# Editing a nanobody against an L17-like ribosomal protein

The starting design is a 115-residue nanobody that meets its target, a ribosomal protein L17-like protein from Ostreococcus, through both its CDR loops and its framework. Every structure and binding outcome described here is computed, not measured.

Target sequence: MRSSTLRILASQLVTKGKVTTTLAKAMEVRKLADRLISMSKQGSVDARRRIRAYLDTDEAHTKVSVELAGRYMDQQGGYTRVTRSKRRSGDGAQLAVVEFVPSERSKTF

Starting nanobody, numbered sequentially rather than by an antibody scheme: QVQLQESGGGLVQAGGSLRLSCAVSGITISDYNMYWYRQAPGKQRELVAIIYPAGETAYADSAKGRFTISRDNTKNTVYLQMDNLKPEDTAVYYCNAQYDSRNYWGQGTQVTVSS

Co-folded model of the target and the binder:
């Protein structure tokens, strides 16, 4: 069930631009999101198949393949950040926000 | 030396059509991911269309149903057919070739859509 949870969180991150979860899951989702963007920039048949396997909605796939790939075409890595948030009521788990960062590279020709 | 040269931009009324061309020399376009980007003044650039080496295409939501990317490998040229143009499509349009760490940009062509 953890891989299903990560897939859901990654889809939410891709479609909504940010997601809040526990710190441990946030770090895993960040790694997955960075990998998905890197694969989308490769564009090979194998890379596209892997992306579709994780992001099975057309909305999420389009956002990774077009919007996010385009945003980060000129940089390698560093597409997401994790920021600690409040602790969750009840069990006190440390929460964190995963979100995409603005592109830092100039697009000037 | 790799060169990407865009052409076909101009002024068009809303609802009209334009076809952009990107003539490429120095590389073989079917070996690269070929992209069309656009950038309006004061905004971040936006990827609008892709054609992959195997010929599969992908589009931004803002372009789906209105824009068509295609290529002619014998002319080493990529096209963007833009139909039902809207004022918000006004931007400089750039052609881009990318594969692995290699990344080449054209100089851009201005598209202006009047209301």
């Amino acid at each position: 069930m953890r891989s299903s949870t990560l897939r859901i969180l990654a889809s939410q991150l891709v479609t909504k631009g940010k997601v809040t979860t526990t710190l441990a899951k946030a770090m895993e989702v960040r790694k997955l999101a960075d990998r998905l963007i890197s694969m989308s920039k490769q564009g090979s048949v194998d890379a596209r198949r892997r992306i579709r396997a994780y992001l099975d909605t057309d909305e999420a796939h389009t956002k990774v393949s077009v919007e996010l790939a385009g945003r980060y075409m000129d940089q390698q890595g560093g597409y997401t950040r994790v920021t600690r948030s409040k602790r969750r009521s009840g069990d006190g788990a440390q929460l964190a926000v995963v979100e995409f960062v603005p592109s830092e590279r100039s697009k000037t020709f | 030396q790799v060169q990407l040269q865009e052409s076909g931009g101009g002024l068009v009324q809303a609802g009209g059509s334009l076809r952009l061309s990107c003539a490429v020399s120095g590389i073989t376009i079917s070996d690269y991911n070929m992209y069309w980007y656009r950038q309006a003044p004061g905004k971040q650039r936006e990827l609008v269309a892709i054609i992959y080496p195997a010929g599969e295409t992908a589009y931004a939501d803002s372009a789906k149903g209105r824009f068509t990317i295609s290529r002619d490998n014998t002319k080493n040229t990529v096209y963007l057919q833009m139909d039902n143009l809207k004022p918000e499509d006004t931007a400089v349009y750039y052609c881009n070739a990318q594969y692995d760490s290699r990344n080449y940009w054209g100089q851009g062509t201005q598209v202006t859509v009047s209301s």

In the binder's CDR1, N33 hydrogen-bonds to the backbone of target Q42, and Y35 rests on target M73. In CDR2, I50 contacts target V66, Y52 lies against target G43 and R48, and E56 forms a salt bridge with that same arginine. Q98 in CDR3 touches target M73 and hydrogen-bonds to the backbone of target K41.

From the framework, Y37 covers target G70, L47 spans target V66 and G70, and Y94 and W105 meet target F109. Binder R45 pairs with target D74, and binder K64 hydrogen-bonds to target T62.

Each variant carries one binder edit and is compared with the parent, the best design up to that point.

## 1. Y59→D

The binder is changed by Y59→D in CDR2, and what follows for predicted binding is severe impairment. The tyrosine only grazes target T62 and V66, yet with a short, acidic aspartate the complex cannot be modelled reliably. Such light contacts do not explain the loss.

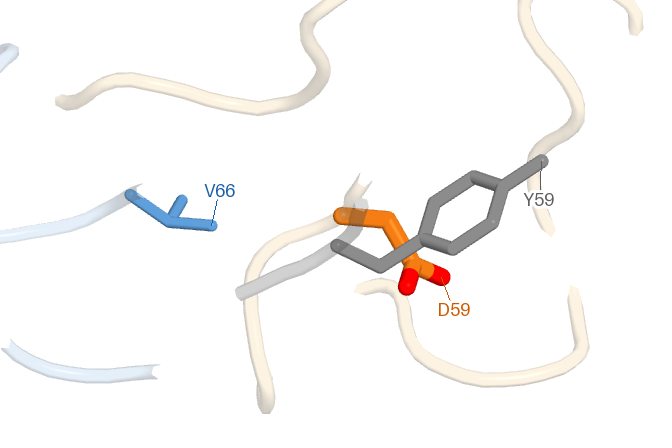
Y59→D near target V66, with the old side chain in gray, the new one in orange and target residues in blue. These views use one predicted model apiece and draw its polar contacts as dashes; the text counts only contacts that most of the models share.

## 2. Y52→A

Once Y52→A is made, the predicted interaction is badly undermined. This CDR2 tyrosine lies against target G43 and R48, and alanine leaves the binder without a dependable placement. A broad ring can fit closely over glycine and along an arginine side chain, a surface that a methyl group probably cannot cover.

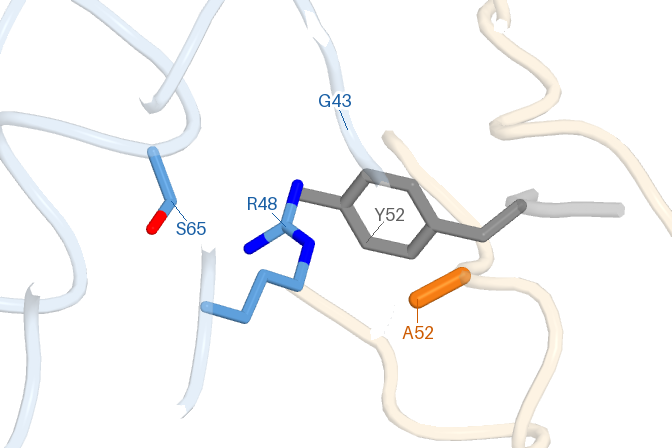
Y52→A with target G43, R48 and S65.

## 3. Y52→Q

The Y52→Q form is predicted to perform far worse than the parent, and its position on the target is uncertain. Glutamine offers more reach than alanine and can form hydrogen bonds, but apparently cannot replace tyrosine against target G43 and R48.

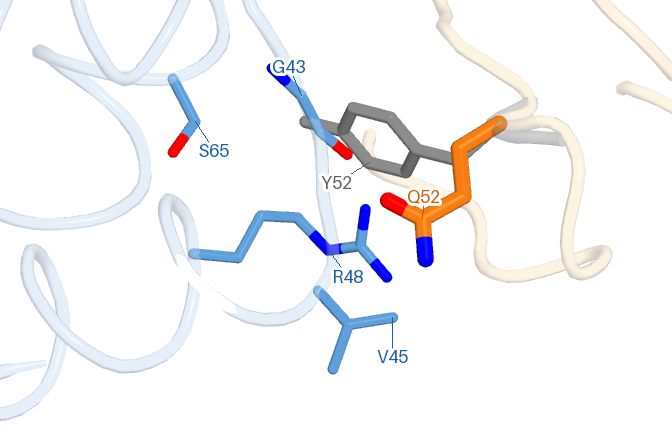
Y52→Q, with the variant laid onto the parent's pose, beside target G43, V45, R48 and S65.

## 4. Y59→F

The Y59→F substitution sharply reduces predicted affinity. Phenylalanine keeps the ring and drops only the hydroxyl, yet no convincing complex emerges. The tyrosine's marginal contact with target T62 and V66 gives no clear reason.

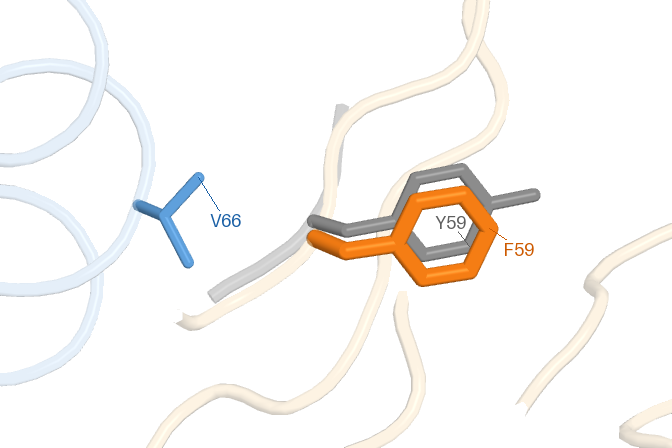
Y59→F near target V66.

## 5. Y35→W

In the Y35→W variant, the modelled interaction is greatly weakened. The CDR1 tyrosine rests on target M73, a good partner for an aromatic ring. Tryptophan yields no trustworthy binding arrangement, perhaps because its larger ring system crowds the site.

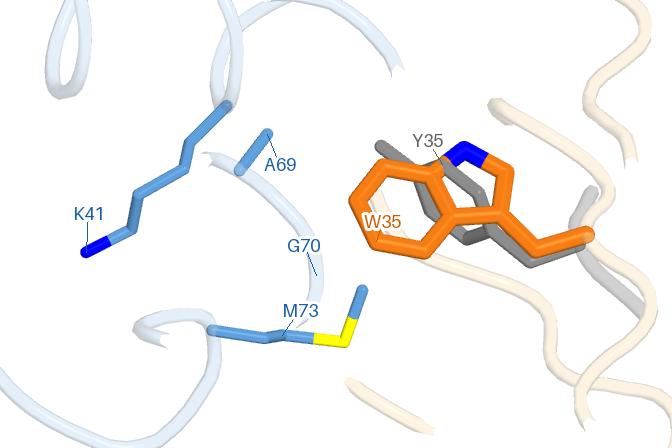
Y35→W with target K41, A69, G70 and M73.

## 6. Y99→R

The computed result for Y99→R is tighter binding. Neither the tyrosine nor the arginine at this CDR3 position keeps a consistent contact with the target, so any effect is presumably indirect, perhaps through loop shape or charge. The edit is carried into the new parent.

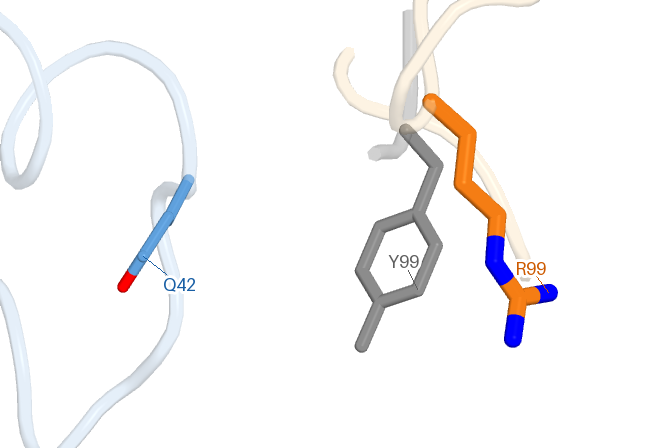
Y99→R near target Q42.

## 7. A58→W

With A58→W, predicted binding is heavily impaired. The CDR2 alanine just brushes target V66, and tryptophan leaves the docking unresolved. A light contact need not mean spare room, and the bulky ring may obstruct the approach to the target helix.

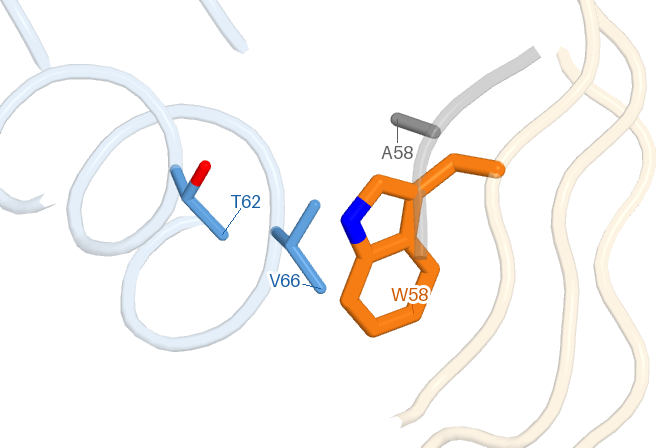
A58→W with target T62 and V66.

## 8. Q98→L

Once Q98→L is made in CDR3, the modelled interaction is strongly undermined. The parent's glutamine touches target M73, while leucine touches both M73 and K41. Leucine, however, has no amide for the hydrogen bond to the K41 backbone seen in the starting design, which may matter more than the added packing.

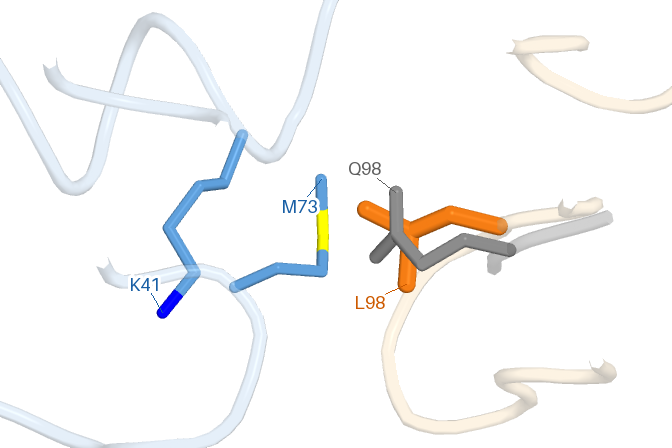
Q98→L with target K41 and M73.

## 9. I50→M

The I50→M form is expected to bind far worse than the parent. The CDR2 isoleucine sits against target V66, whereas the methionine variant cannot be placed with confidence. Both residues are hydrophobic, which suggests that the compact, branched shape matters here.

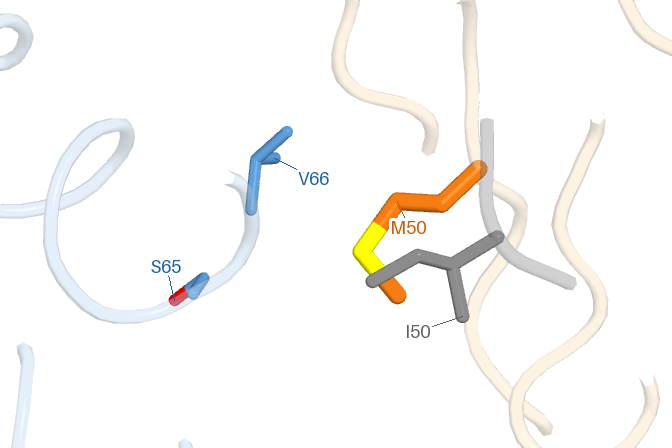
I50→M with target S65 and V66.

## 10. E56→Y

The E56→Y substitution greatly reduces predicted affinity. In the parent, this CDR2 glutamate lies along target R48 and forms a salt bridge with it. Tyrosine gives no reliable complex, plausibly because a neutral ring cannot supply that charge pairing.

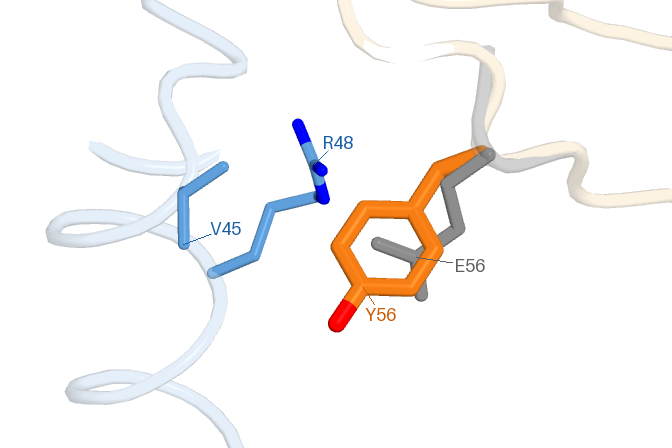
E56→Y, with the variant laid onto the parent's pose, beside target V45 and R48.

## 11. P53→A

In the P53→A variant, the predicted interaction is strengthened. Neither residue makes lasting contact with the target, so the contacts offer no explanation. Removing proline's backbone constraint may let CDR2 settle better around neighbouring Y52. The parent now carries Y99→R/P53→A.

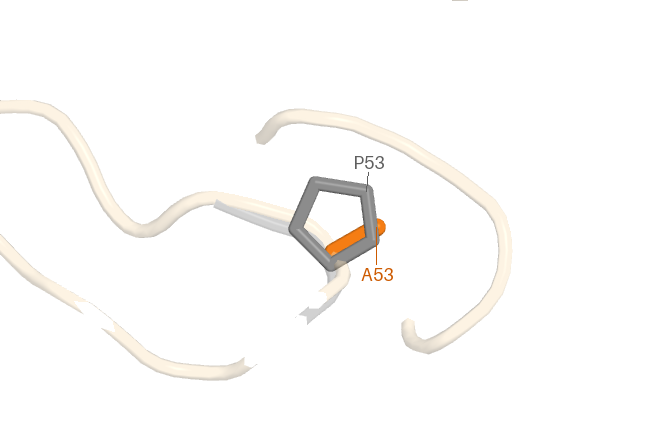
P53→A, with no target residue close enough to be drawn.

## 12. Y52→E

The calculation for Y52→E gives much weaker binding. Glutamate could in principle pair with target R48, but the variant finds no well-defined position. A negative charge seems to be no substitute for the tyrosine's fit against target G43 and R48.

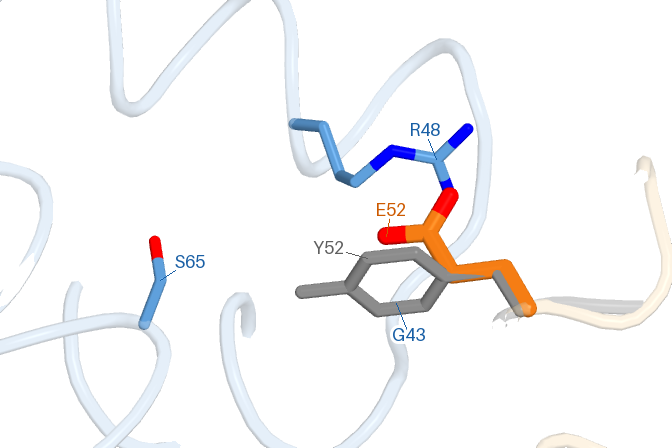
Y52→E, with the variant laid onto the parent's pose, beside target G43, R48 and S65.

## 13. A54→Y

Changing the binder by A54→Y in CDR2 impairs predicted binding. Alanine only skims target V45 and R48, while tyrosine presses against S44, V45 and R48 and hydrogen-bonds to the arginine. Binder Y52 also gains a hydrogen bond to R48, but binder I50 loses its contact with target V66. The new contacts may come at the price of a poorer fit elsewhere.

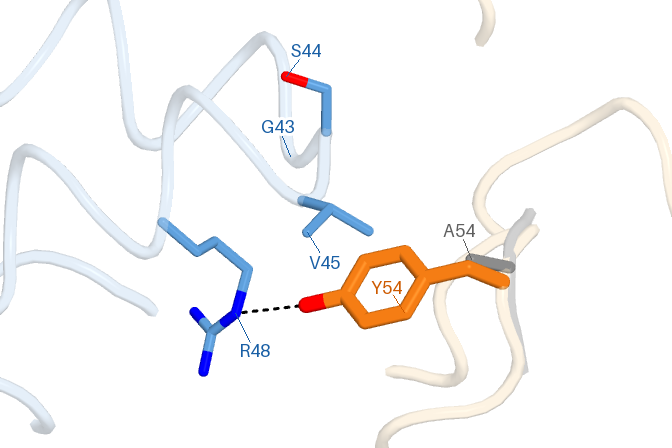
A54→Y with target G43, S44, V45 and R48.

## 14. E56→W

Once E56→W is made, the computed interaction is severely undermined, and no credible binding mode remains. Like tyrosine, tryptophan is bulky and uncharged. Both results suggest that target R48 is better served by the glutamate's salt bridge than by a ring at this position.

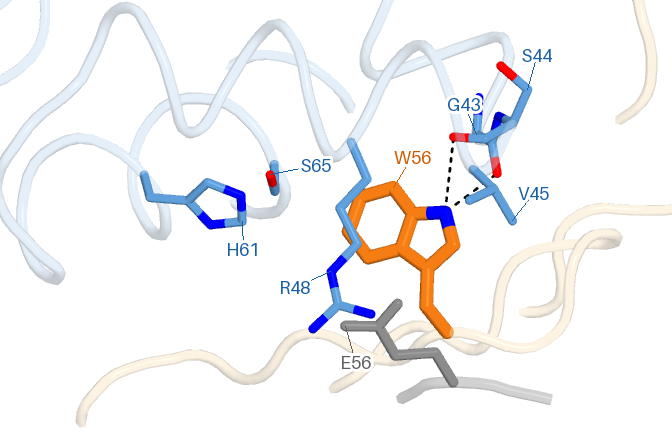
E56→W with target G43, S44, V45, R48, H61 and S65.

## 15. Y59→R

The Y59→R form is predicted to perform on a par with the parent, which is retained. Arginine grazes target T62 and V66 just as tyrosine does, although binder K64 loses its hydrogen bond to T62. Tyrosine and arginine both have long side chains ending in hydrogen-bond donors, unlike aspartate and phenylalanine. That might explain the pattern, but those two were tried on an earlier parent, and the contacts do not settle it.

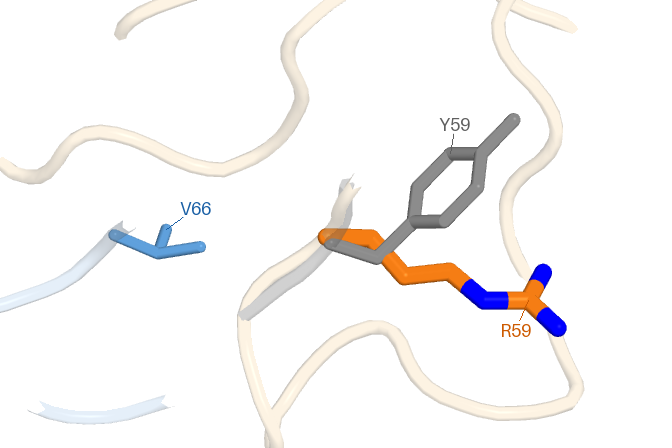
Y59→R near target V66.

## 16. Y52→S

The Y52→S substitution markedly lowers predicted affinity. The binder adopts a different pose, in which serine has left target G43 and R48 and only brushes target V66. A hydroxyl without the ring appears unable to hold the original arrangement.

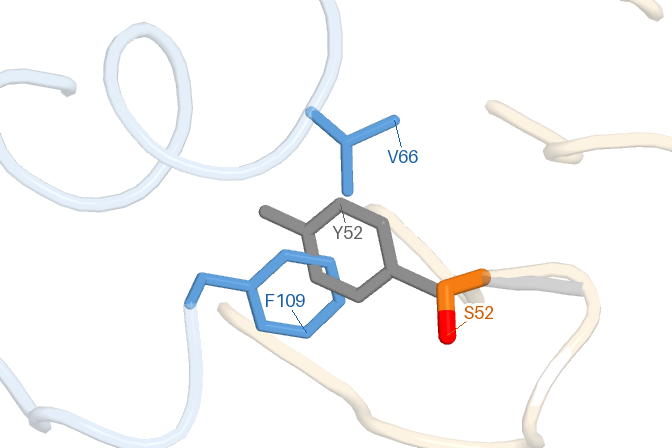
Y52→S, with the old binder laid onto the new pose, beside target V66 and F109.

## 17. Y52→F

In the Y52→F variant, the predicted interaction is drastically weakened. Phenylalanine retains a ring that could lie against target G43 and R48, yet the binder's placement becomes uncertain. Taken with the other replacements, this suggests that the site needs both ring and hydroxyl, although the parent shows no hydrogen bond from Y52 to the target.

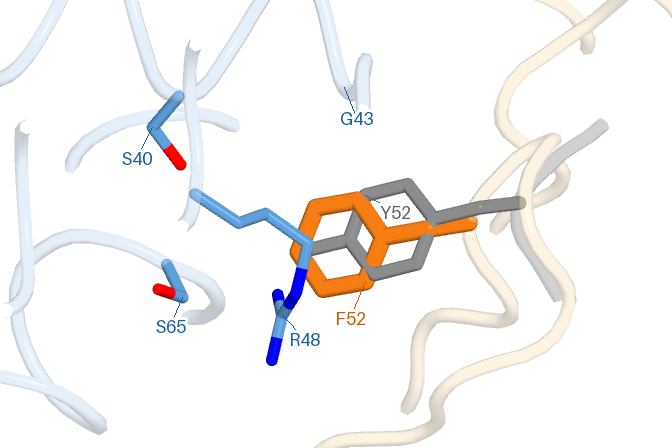
Y52→F with target S40, G43, R48 and S65.

## 18. N103→Q

The computed outcome for N103→Q is tighter binding. Both asparagine and glutamine at this CDR3 position hydrogen-bond to target D74. The extra methylene may let the amide reach the carboxylate with less strain. The edit joins Y99→R/P53→A in the parent.

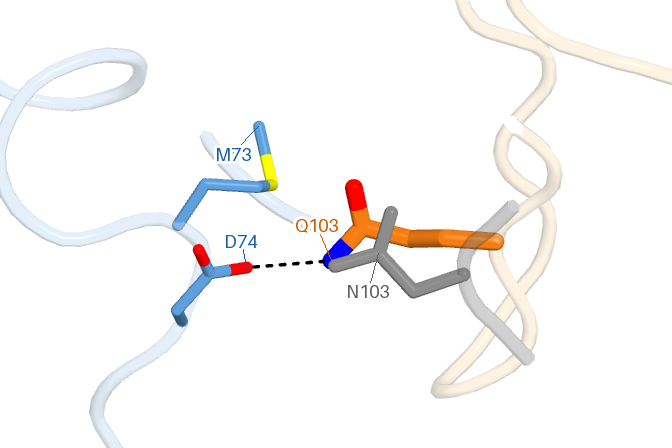
N103→Q with target M73 and D74.

## 19. Q103→R

When the binder is changed by Q103→R, predicted binding is impaired. Arginine might be expected to pair with target D74, but it lies against target M73 instead, and the hydrogen bond is lost. Binder I50 also loses contact with target V66, and binder Q98 with target M73, suggesting that the longer side chain disturbs the wider fit.

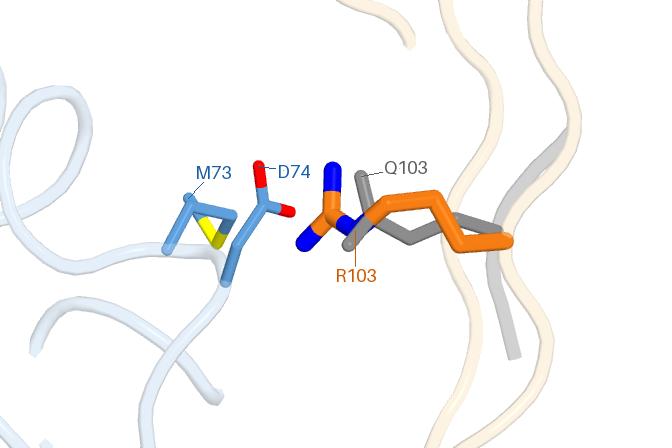
Q103→R with target M73 and D74.

## The resulting design and what the target favors

The best design carries P53→A/Y99→R/N103→Q. It is predicted to bind far better than the starting nanobody, with a confidently modelled interface.

Final sequence: QVQLQESGGGLVQAGGSLRLSCAVSGITISDYNMYWYRQAPGKQRELVAIIYAAGETAYADSAKGRFTISRDNTKNTVYLQMDNLKPEDTAVYYCNAQRDSRQYWGQGTQVTVSS

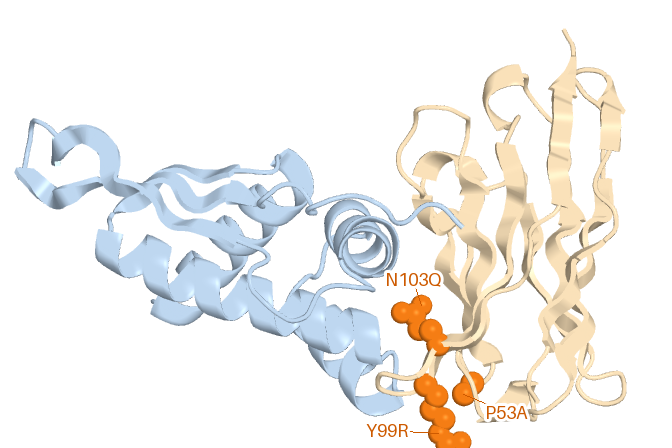
The whole final complex, with the target in pale blue, the binder in pale orange and side chains that differ from the start as orange spheres.

The predictions favor keeping the original core of the interface. On the binder, that means tyrosine at 52 against target G43 and R48, glutamate at 56 to pair with R48, branched isoleucine at 50 on target V66, and tyrosine at 35 on target M73. Glutamine is preferred at both 98 and 103, where its amide can bond to the target's K41 backbone and D74, respectively. Binder N33, Y37, R45, L47, K64 and W105 also keep their target partners, though no edit tests them.

The predicted gains come from modest changes around that core: alanine at 53 and arginine at 99, neither in sustained contact with the target, and a slightly longer amide at 103. Position 59 accepts tyrosine or arginine, but not aspartate or phenylalanine.

The predictions argue against large rings at 54, 56 and 58, tryptophan at 35, methionine at 50, leucine at 98, arginine at 103 and every tested replacement of Y52. On this surface, additional contacts alone do not make a better design, and the favored side chains are those that preserve the existing fit and its polar pairings.